A binder for this site has to satisfy two kinds of chemistry at once. The target, a DUF3303 domain-containing protein from Paenibacillaceae, offers greasy phenylalanine, proline and cysteine side chains alongside charged helix residues and loops with available backbone groups. The problem is to cover the nonpolar surface without stranding polar groups that water would otherwise satisfy.

Target sequence: MSTIRGALHCCHGVFTKEQRVVYKNIWEELKTRRLDITELETGYQYHFPGDSETLRLVNEWVSMERKCCPFLTFTVIANNEDEPVLLQLTGNEEAKAFLRTDIESNIGMIINQS

The starting design was an 85-residue minibinder that met the target mainly through its β-strands.

Starting sequence: MRKIIRFLRRVAKRNPDMELNVYPGNVLLQYGGKMIYVALWEDDDGRLYYRIFFRGRMYYVSENDPRVIALVDRLVKRMIELVAQ

Predicted complex (target, then binder):
């Protein structure tokens, strides 16, 4: 099996070439803005700044990511701009295990391993 | 991905309690709270690989690796064993 190089990529067959570029760029930008990742009983919660542009990026990412991971539930919690935007990725035990492996592969972080 | 989907369709026919969902670029087989997830993935060099997930383990298999069906078959058999316990 060949060594897989570089950052994680979206599912090839889900997106057009242009959409894959958009997806990668959005996720890279969200990673730079991310404040924290906390573990939930049924998944993981990402914390982002509450500004309108960050919320727009989160929502756009969700619209794309749900196509790659049909076994996940995506919850976006947006209060006023002074509070973080929260993105919860949840599911059953297998979905949570998937998230852990994907998080460790992509960004090398679970909350306690920051 | 055509071969994996064809194989899993045969598995689902023989095991009516399994749920198989085919999506653009990925396929999900679910049974007894367990899942086998297969997605077509592209690396930075444009090479196509399958990402195959089962019970906390991710397998990376070249798109044209002739052993991919044997791997999926092994995972399906393990899934059936675990659900039967």
């Amino acid at each position: 099996m060949s060594t897989i190089r570089g950052a994680l990529h979206c599912c090839h067959g889900v997106f057009t070439k242009e959409q894959r570029v958009v997806y990668k760029n959005i996720w890279e930008e969200l990673k730079t803005r991310r404040l924290d990742i906390t573990e939930l009983e049924t998944g993981y919660q990402y914390h982002f700044p509450g500004d309108s542009e960050t919320l727009r990026l989160v929502n756009e990412w969700v619209s794309m990511e749900r196509k790659c991971c049909p076994f996940l539930t995506f919850t976006v919690i947006a209060n006023n701009e002074d509070e973080p935007v929260l993105l919860q990725l949840t599911g059953n035990e297998e979905a949570k295990a998937f998230l852990r492996t994907d998080i460790e592969s992509n960004i090398g972080m679970i909350i306690n391993q920051s | 991905m055509r071969k994996i989907i064809r194989f899993l369709r045969r598995v689902a026919k023989r095991n009516p309690d399994m749920e198989l969902n085919v999506y653009p670029g990925n396929v999900l087989l679910q049974y007894g709270g367990k899942m086998i997830y297969v997605a077509l993935w592209e690396d930075d060099d444009g090479r196509l690989y399958y990402r195959i997930f089962f019970r906390g383990r991710m397998y990376y298999v070249s798109e044209n690796d002739p052993r991919v069906i044997a791997l999926v078959d092994r995972l399906v058999k393990r899934m059936i064993e675990l659900v039967a316990q």

All structures and binding outcomes described here were computed, and none was measured.

## Variant 1

G33A, E42M and Y49N together were predicted to impair binding. Binder Glu42 had hydrogen-bonded to target His12 and formed a salt bridge with Arg20, whereas uncharged methionine only brushed His12. Asn49 lost the tyrosine's contact with target Ile4, and position 33 stayed peripheral. A new salt bridge from binder Lys34 to target Glu94 apparently could not compensate.

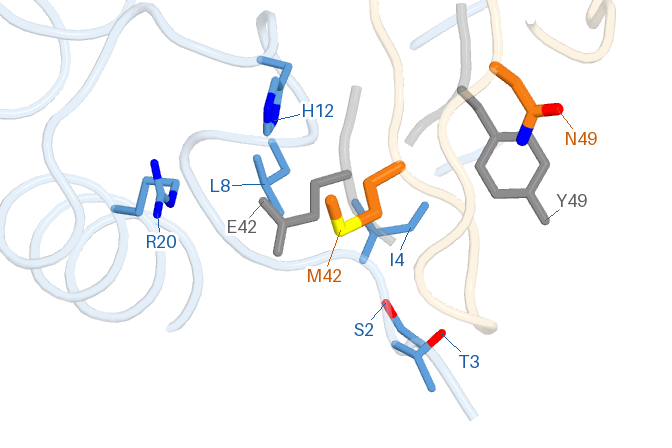
E42M and Y49N near target Ile4, His12 and Arg20, with old side chains gray, new ones orange and target residues blue. Each close-up shows one of several predicted models, with close polar atoms joined by dashes; only those that persist from model to model count as bonds in the text.

## Variant 2

With Y23F, L48F and F53M, predicted affinity was lower than for the start. Binder Phe23 still lay against target Pro70, but Phe48 lost the leucine's contact with His12. Met53 kept target Phe98 and traded Ala97 for Thr101; a flexible chain may cover this helix less well than a flat ring.

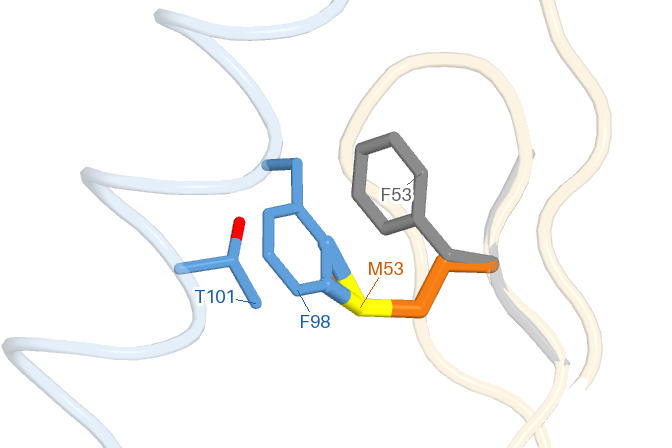
F53M beside target Phe98 and Thr101, with the old binder laid onto the new pose.

## Variant 3

K34L, M35I and D45Y brought a large predicted loss. Binder Met35 had reached both Phe71 and Glu94 on the target, but the shorter, branched isoleucine reached only Glu94, plausibly leaving the ring less covered. Leu34 settled against Glu94, and Tyr45 lost the aspartate's faint contact with target Arg5.

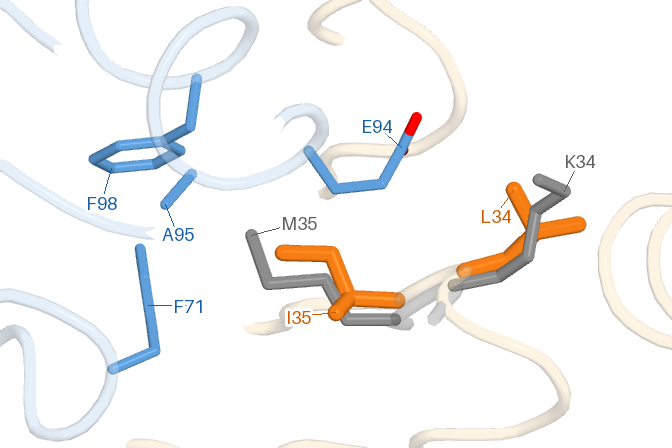
M35I and K34L with target Phe71, Glu94, Ala95 and Phe98.

## Variant 4

L28I, M35V and L40V came out far behind in the prediction. The variant could not be placed reliably, so its contacts are unknown. Binder Leu28 and Met35 had shared target Phe71, while Leu40 had rested on His12 and paired with its backbone. Although the replacements were all nonpolar, branching close to the backbone may have spoiled the fit.

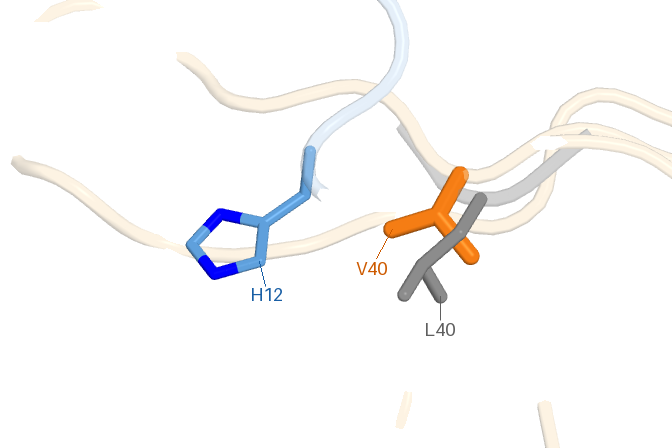
L40V beside target His12.

## Variant 5

M35K, L40F and R55H were predicted to impair binding severely, and no dependable binding geometry emerged. Lysine put a charge where binder Met35 had covered target Phe71, and phenylalanine added bulk near His12. Binder Arg55 had bonded to target Glu94 through its backbone, which histidine could in principle also do. The cause remained uncertain.

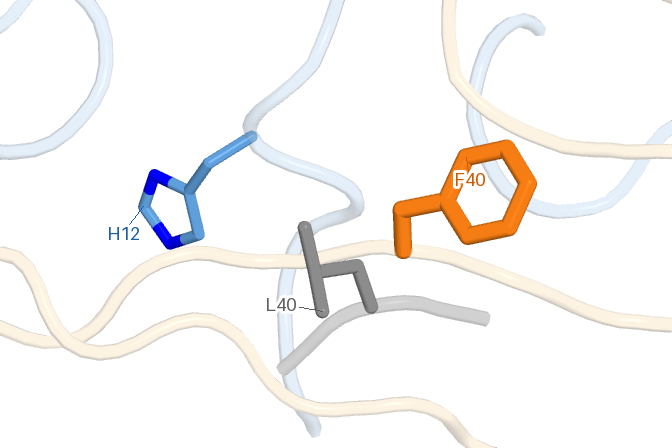
L40F next to target His12.

## Variant 6

K34Q, D45W and F53D gave a predicted loss. Binder Asp53 still touched target Phe98 but no longer Ala97, and a carboxylate is a poor partner for such a nonpolar patch. Neighboring binder Met58 also lost Phe98. Gln34 remained marginal and Trp45 found no lasting partner, so the starting design was still the best so far.

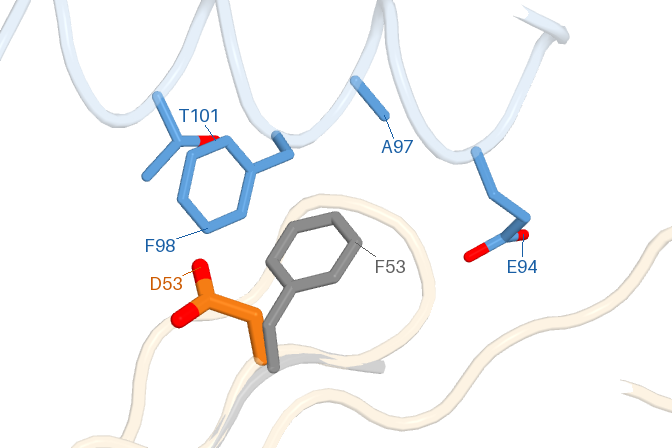
F53D facing target Glu94, Ala97, Phe98 and Thr101.

## Variant 7

Predicted affinity was far lower with P24L, E42M and G56F, and the binder's placement was uncertain. Methionine again removed the charge that had paired binder position 42 with target Arg20. Binder Pro24 and Gly56 had only skimmed the target, but proline and glycine often shape turns, so replacing them may have disturbed the binder's own loops.

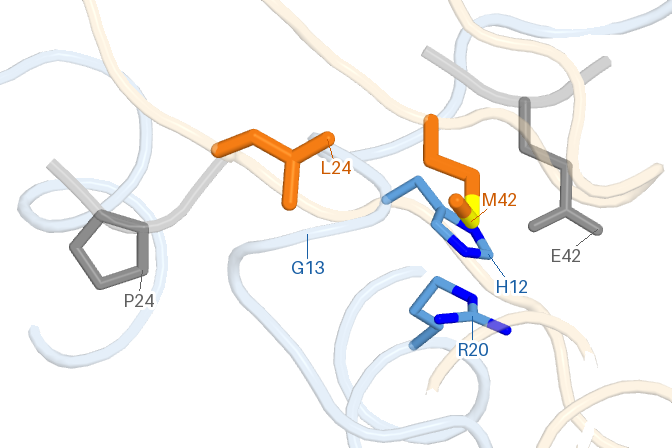
E42M and P24L near target His12, Gly13 and Arg20, with the variant laid onto the earlier design's pose.

## Variant 8

N26V, R51K and R55A came out ahead in the prediction. Binder Asn26 had hydrogen-bonded to the backbone of target Lys67; valine instead nestled against Cys68 and Pro70. Lys51 preserved the salt bridge to target Asp102, and Ala55 kept the backbone bond to Glu94, which needed no arginine side chain.

Trading a hydrogen bond that competes with water for nonpolar burial is a plausible source of the gain, though N26V was not tested alone. All three changes were carried forward in the new best design so far.

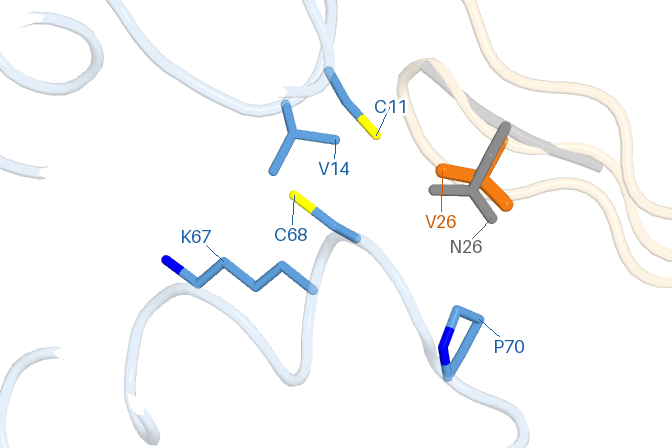
N26V among target Cys11, Val14, Lys67, Cys68 and Pro70.

## Variant 9

Against variant 8, K34R, D44Y and M58Y were predicted to impair binding. Binder Arg34 formed a salt bridge with target Glu94, and Tyr58 added a bond to the Phe98 backbone and contact with Asp102. Tyr44 paired with the backbone of target Ala7 but gave up the aspartate's hydrogen bond to His9 and salt bridge to Lys24. Those losses may have outweighed the additions, though the contacts do not settle it.

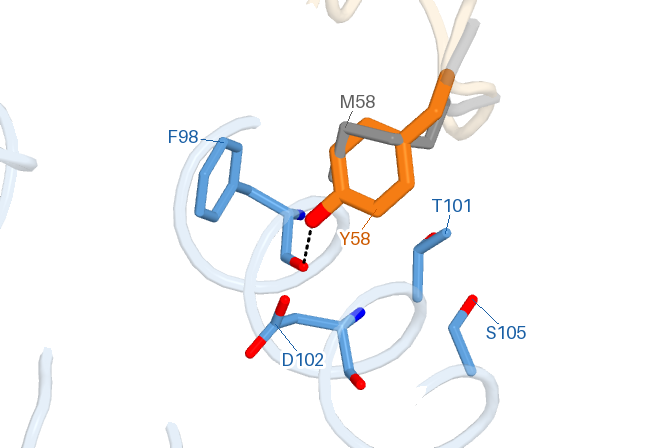
M58Y with target Phe98, Thr101, Asp102 and Ser105.

## Variant 10

L28H, A39R and Y49S produced a large predicted loss. Binder Arg39 reached much farther than alanine, bonding to the target's His9 backbone, touching Cys10, Cys11 and Cys68, and pairing with Glu65. However, His28 only grazed target Phe71, Ser49 lost Thr3 and Ile4, and binder Val26 slipped off Pro70. The new polar contacts apparently could not replace the lost nonpolar cover.

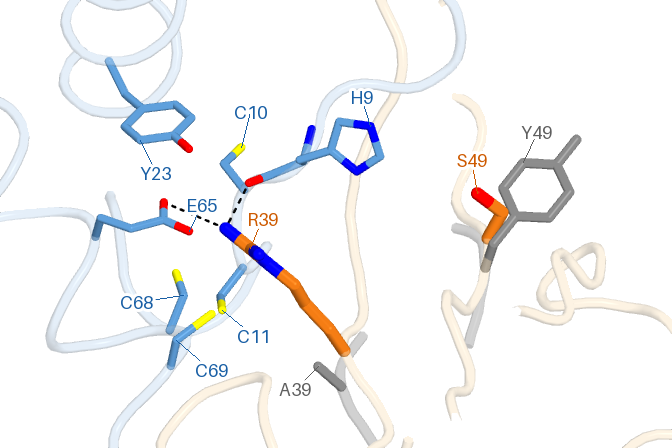
A39R and Y49S, shown with target His9, Cys10, Cys11, Tyr23, Glu65, Cys68 and Cys69.

## Variant 11

L40V, E42A and F53V came out behind in the prediction. Binder Val40 kept the backbone pairing with target His12, although its packing shifted to Gly13. Ala42 still touched target Arg20 but lost the salt bridge and the hydrogen bonds to His9 and His12. Val53 retained Phe98 without Ala97. Each side chain had become smaller, which probably thinned the interface.

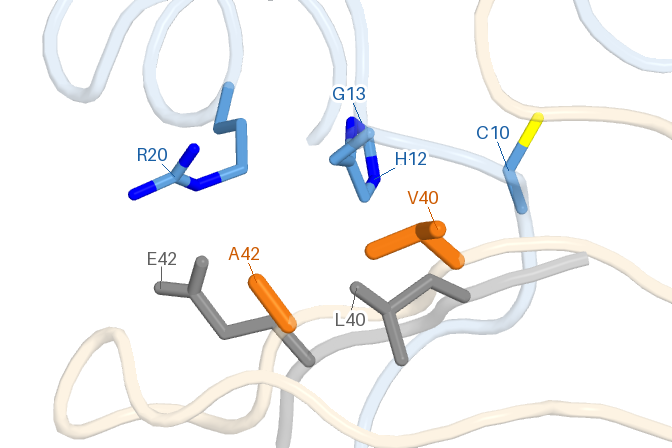
E42A and L40V near target Cys10, His12, Gly13 and Arg20.

## Variant 12

Predicted affinity was lower with M35H, E42D and L48M. Binder His35 kept target Phe71 and Glu94 but missed Phe98, and Met48 touched His12 as leucine had. Asp42 preserved the salt bridge to target Arg20 yet lost the bonds to His9 and His12, suggesting that glutamate's length mattered as well as its charge.

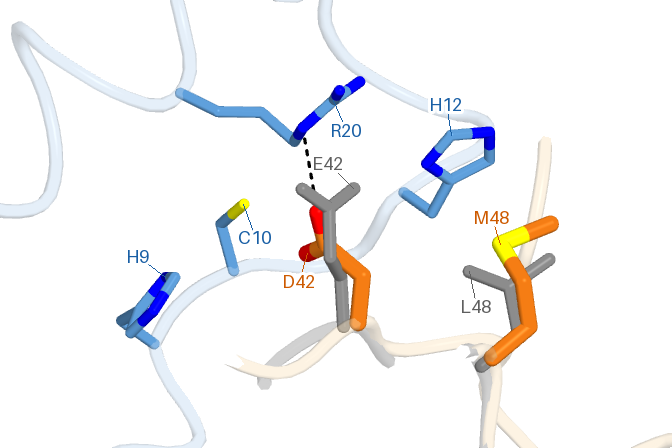
E42D and L48M with target His9, Cys10, His12 and Arg20.

## Variant 13

K34F, W41K and A55S left predicted affinity essentially unchanged. Binder Trp41 had spread over the target loop from Leu8 to Cys11. Lysine kept His9 and Cys11 and added a bond to the His9 backbone, perhaps offsetting its smaller surface. Phe34 and Ser55 maintained the existing contacts with target Glu94. Variant 8 remained the best design so far.

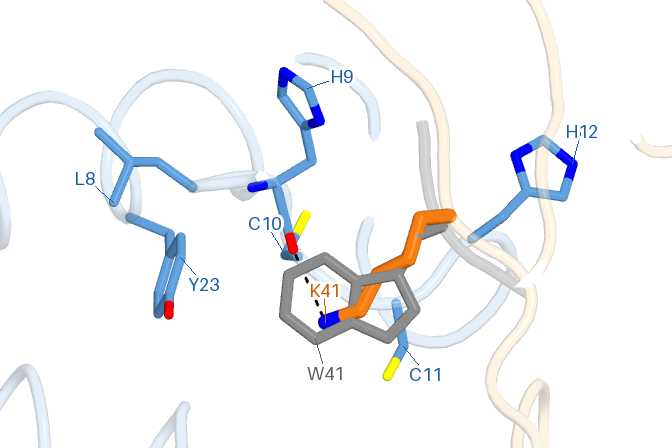
W41K along the target loop from Leu8 to His12.

## Variant 14

V27A, F54L and S62P were predicted to improve binding, and all were carried forward. The contacts do not explain the gain well: binder positions 27 and 62 had no persistent target partner before or after, and position 54 only brushed target Glu94. Elsewhere, binder Tyr49 gained target Leu8, while Glu42 lost its hydrogen bond to His12. An indirect effect on the shape of the binder's sheet is possible.

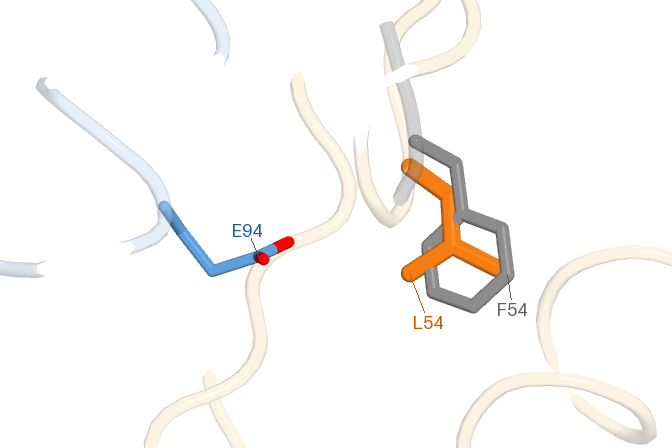
F54L near target Glu94.

## Variant 15

P24E, W41Y and F53W came out about level with variant 14 in the prediction and were not kept. Binder Tyr41 covered target Leu8, His9 and Cys10 as tryptophan had, and Glu24 stayed peripheral. Trp53 held target Ala97 and Phe98 and extended to Glu94 and Thr101, but binder Ala55 lost its backbone bond to Glu94. Both aromatic positions seemed to accept a different ring.

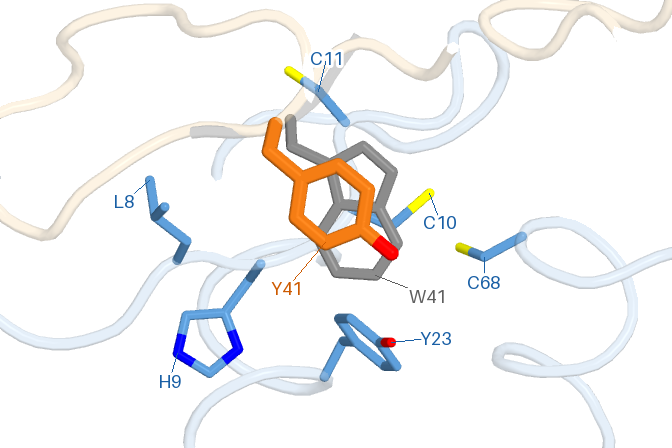
W41Y with target Leu8, His9, Cys10, Cys11, Tyr23 and Cys68.

## Variant 16

With M35A, E42Y and R47M, predicted affinity fell sharply. Alanine was too short to reach target Phe71 and Phe98 as binder Met35 had. Tyr42 leaned on target Arg20 without a salt bridge, and its backbone pairing moved from His9 to Cys11. Met47 lost only a fleeting contact with target Arg5, so the other two changes are the likelier causes.

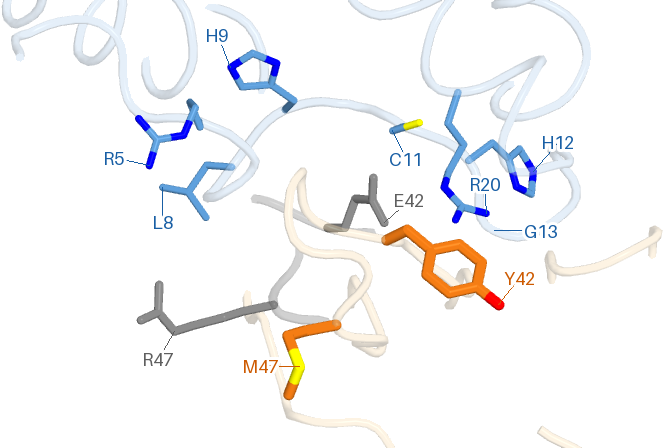
E42Y and R47M near target Arg5, His9, Cys11, Gly13 and Arg20.

## Variant 17

F53H, L54G and Y60R were predicted to impair binding greatly. Binder His53 retained target Ala97 and Phe98, but with a more polar ring. Arg60 kept target Leu8 and bonded to the Gly6 backbone while losing Ile4. Glycine at binder position 54 may have loosened the strand, consistent with neighboring Ala55 losing its bond to target Glu94.

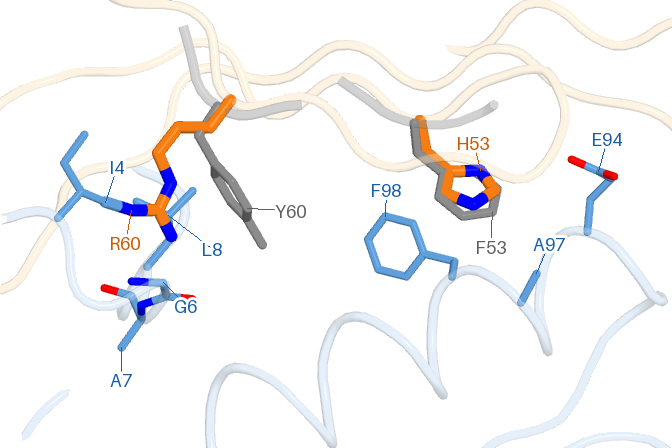
Y60R and F53H with target Ile4, Gly6, Leu8, Glu94, Ala97 and Phe98.

## Variant 18

Y23R, V26A and L28E came out far behind in the prediction. Binder Arg23 kept target Pro70 and bonded to the backbones of Lys67 and Cys68. However, Ala26 lost Cys68 and Pro70, and charged Glu28 hardly reached Phe71. The binder shifted, and its Tyr37 lost a bond to the target's Cys68 backbone, probably because the nonpolar support nearby had gone.

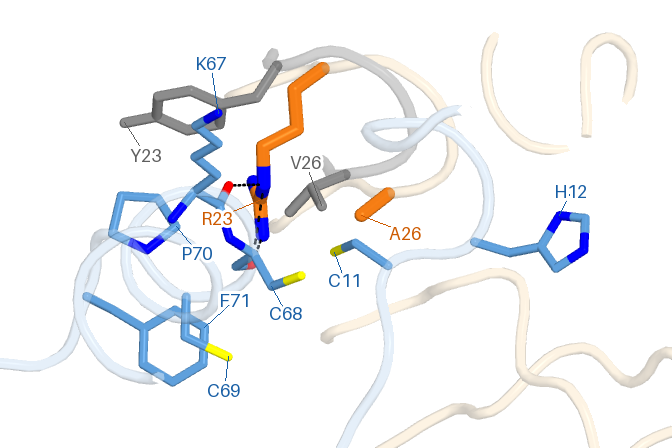
Y23R and V26A beside target Cys11, Lys67, Cys68, Pro70 and Phe71.

## The resulting design

Variant 14 was the best overall, combining N26V, R51K and R55A with V27A, F54L and S62P. It came out far ahead of the start in the prediction, with a confidently modelled interface.

Final sequence: MRKIIRFLRRVAKRNPDMELNVYPGVALLQYGGKMIYVALWEDDDGRLYYKIFLAGRMYYVPENDPRVIALVDRLVKRMIELVAQ

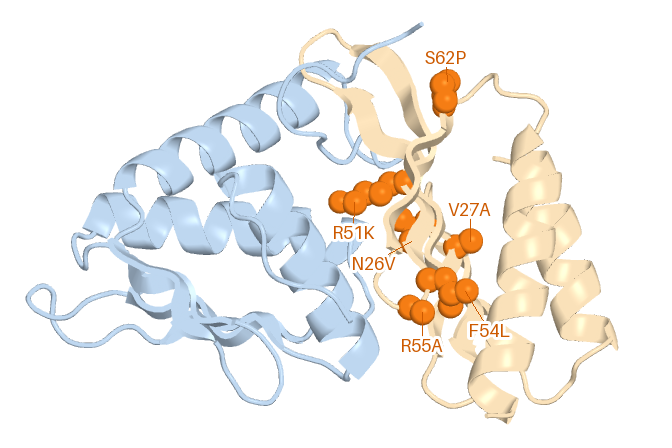
The final complex, with the target pale blue, the binder pale orange and the side chains that differ from the start as orange spheres.

## What this target wants

Because changes always came in groups, the preference at any single position is an inference. The predictions favored nonpolar cover over target Cys68, Pro70, Phe71 and Phe98, supplied by binder Tyr23, Val26, Leu28, Met35 and Tyr37, with Tyr37 also bonding to the Cys68 backbone. Every variant that replaced Leu28 or Met35 fell behind. Position 53 appeared to suit a large hydrophobic ring against target Ala97 and Phe98, with Met58 alongside. Binder Tyr49 and Tyr60 covered target Ile4 and Leu8, while position 41 seemed more forgiving, accepting tyrosine or lysine in place of tryptophan.

Among polar contacts, the predictions favored glutamate at binder position 42 for target Arg20, and the leading designs kept a positive charge at 51 for Asp102. In the final model, binder Asp43, Asp44 and Asp45 also engaged target Arg5, and Ala55 held Glu94 through its backbone.

The predictions argued against shortening the central nonpolar side chains, putting charges against the target's phenylalanines, and giving up packing for extra hydrogen bonds or salt bridges.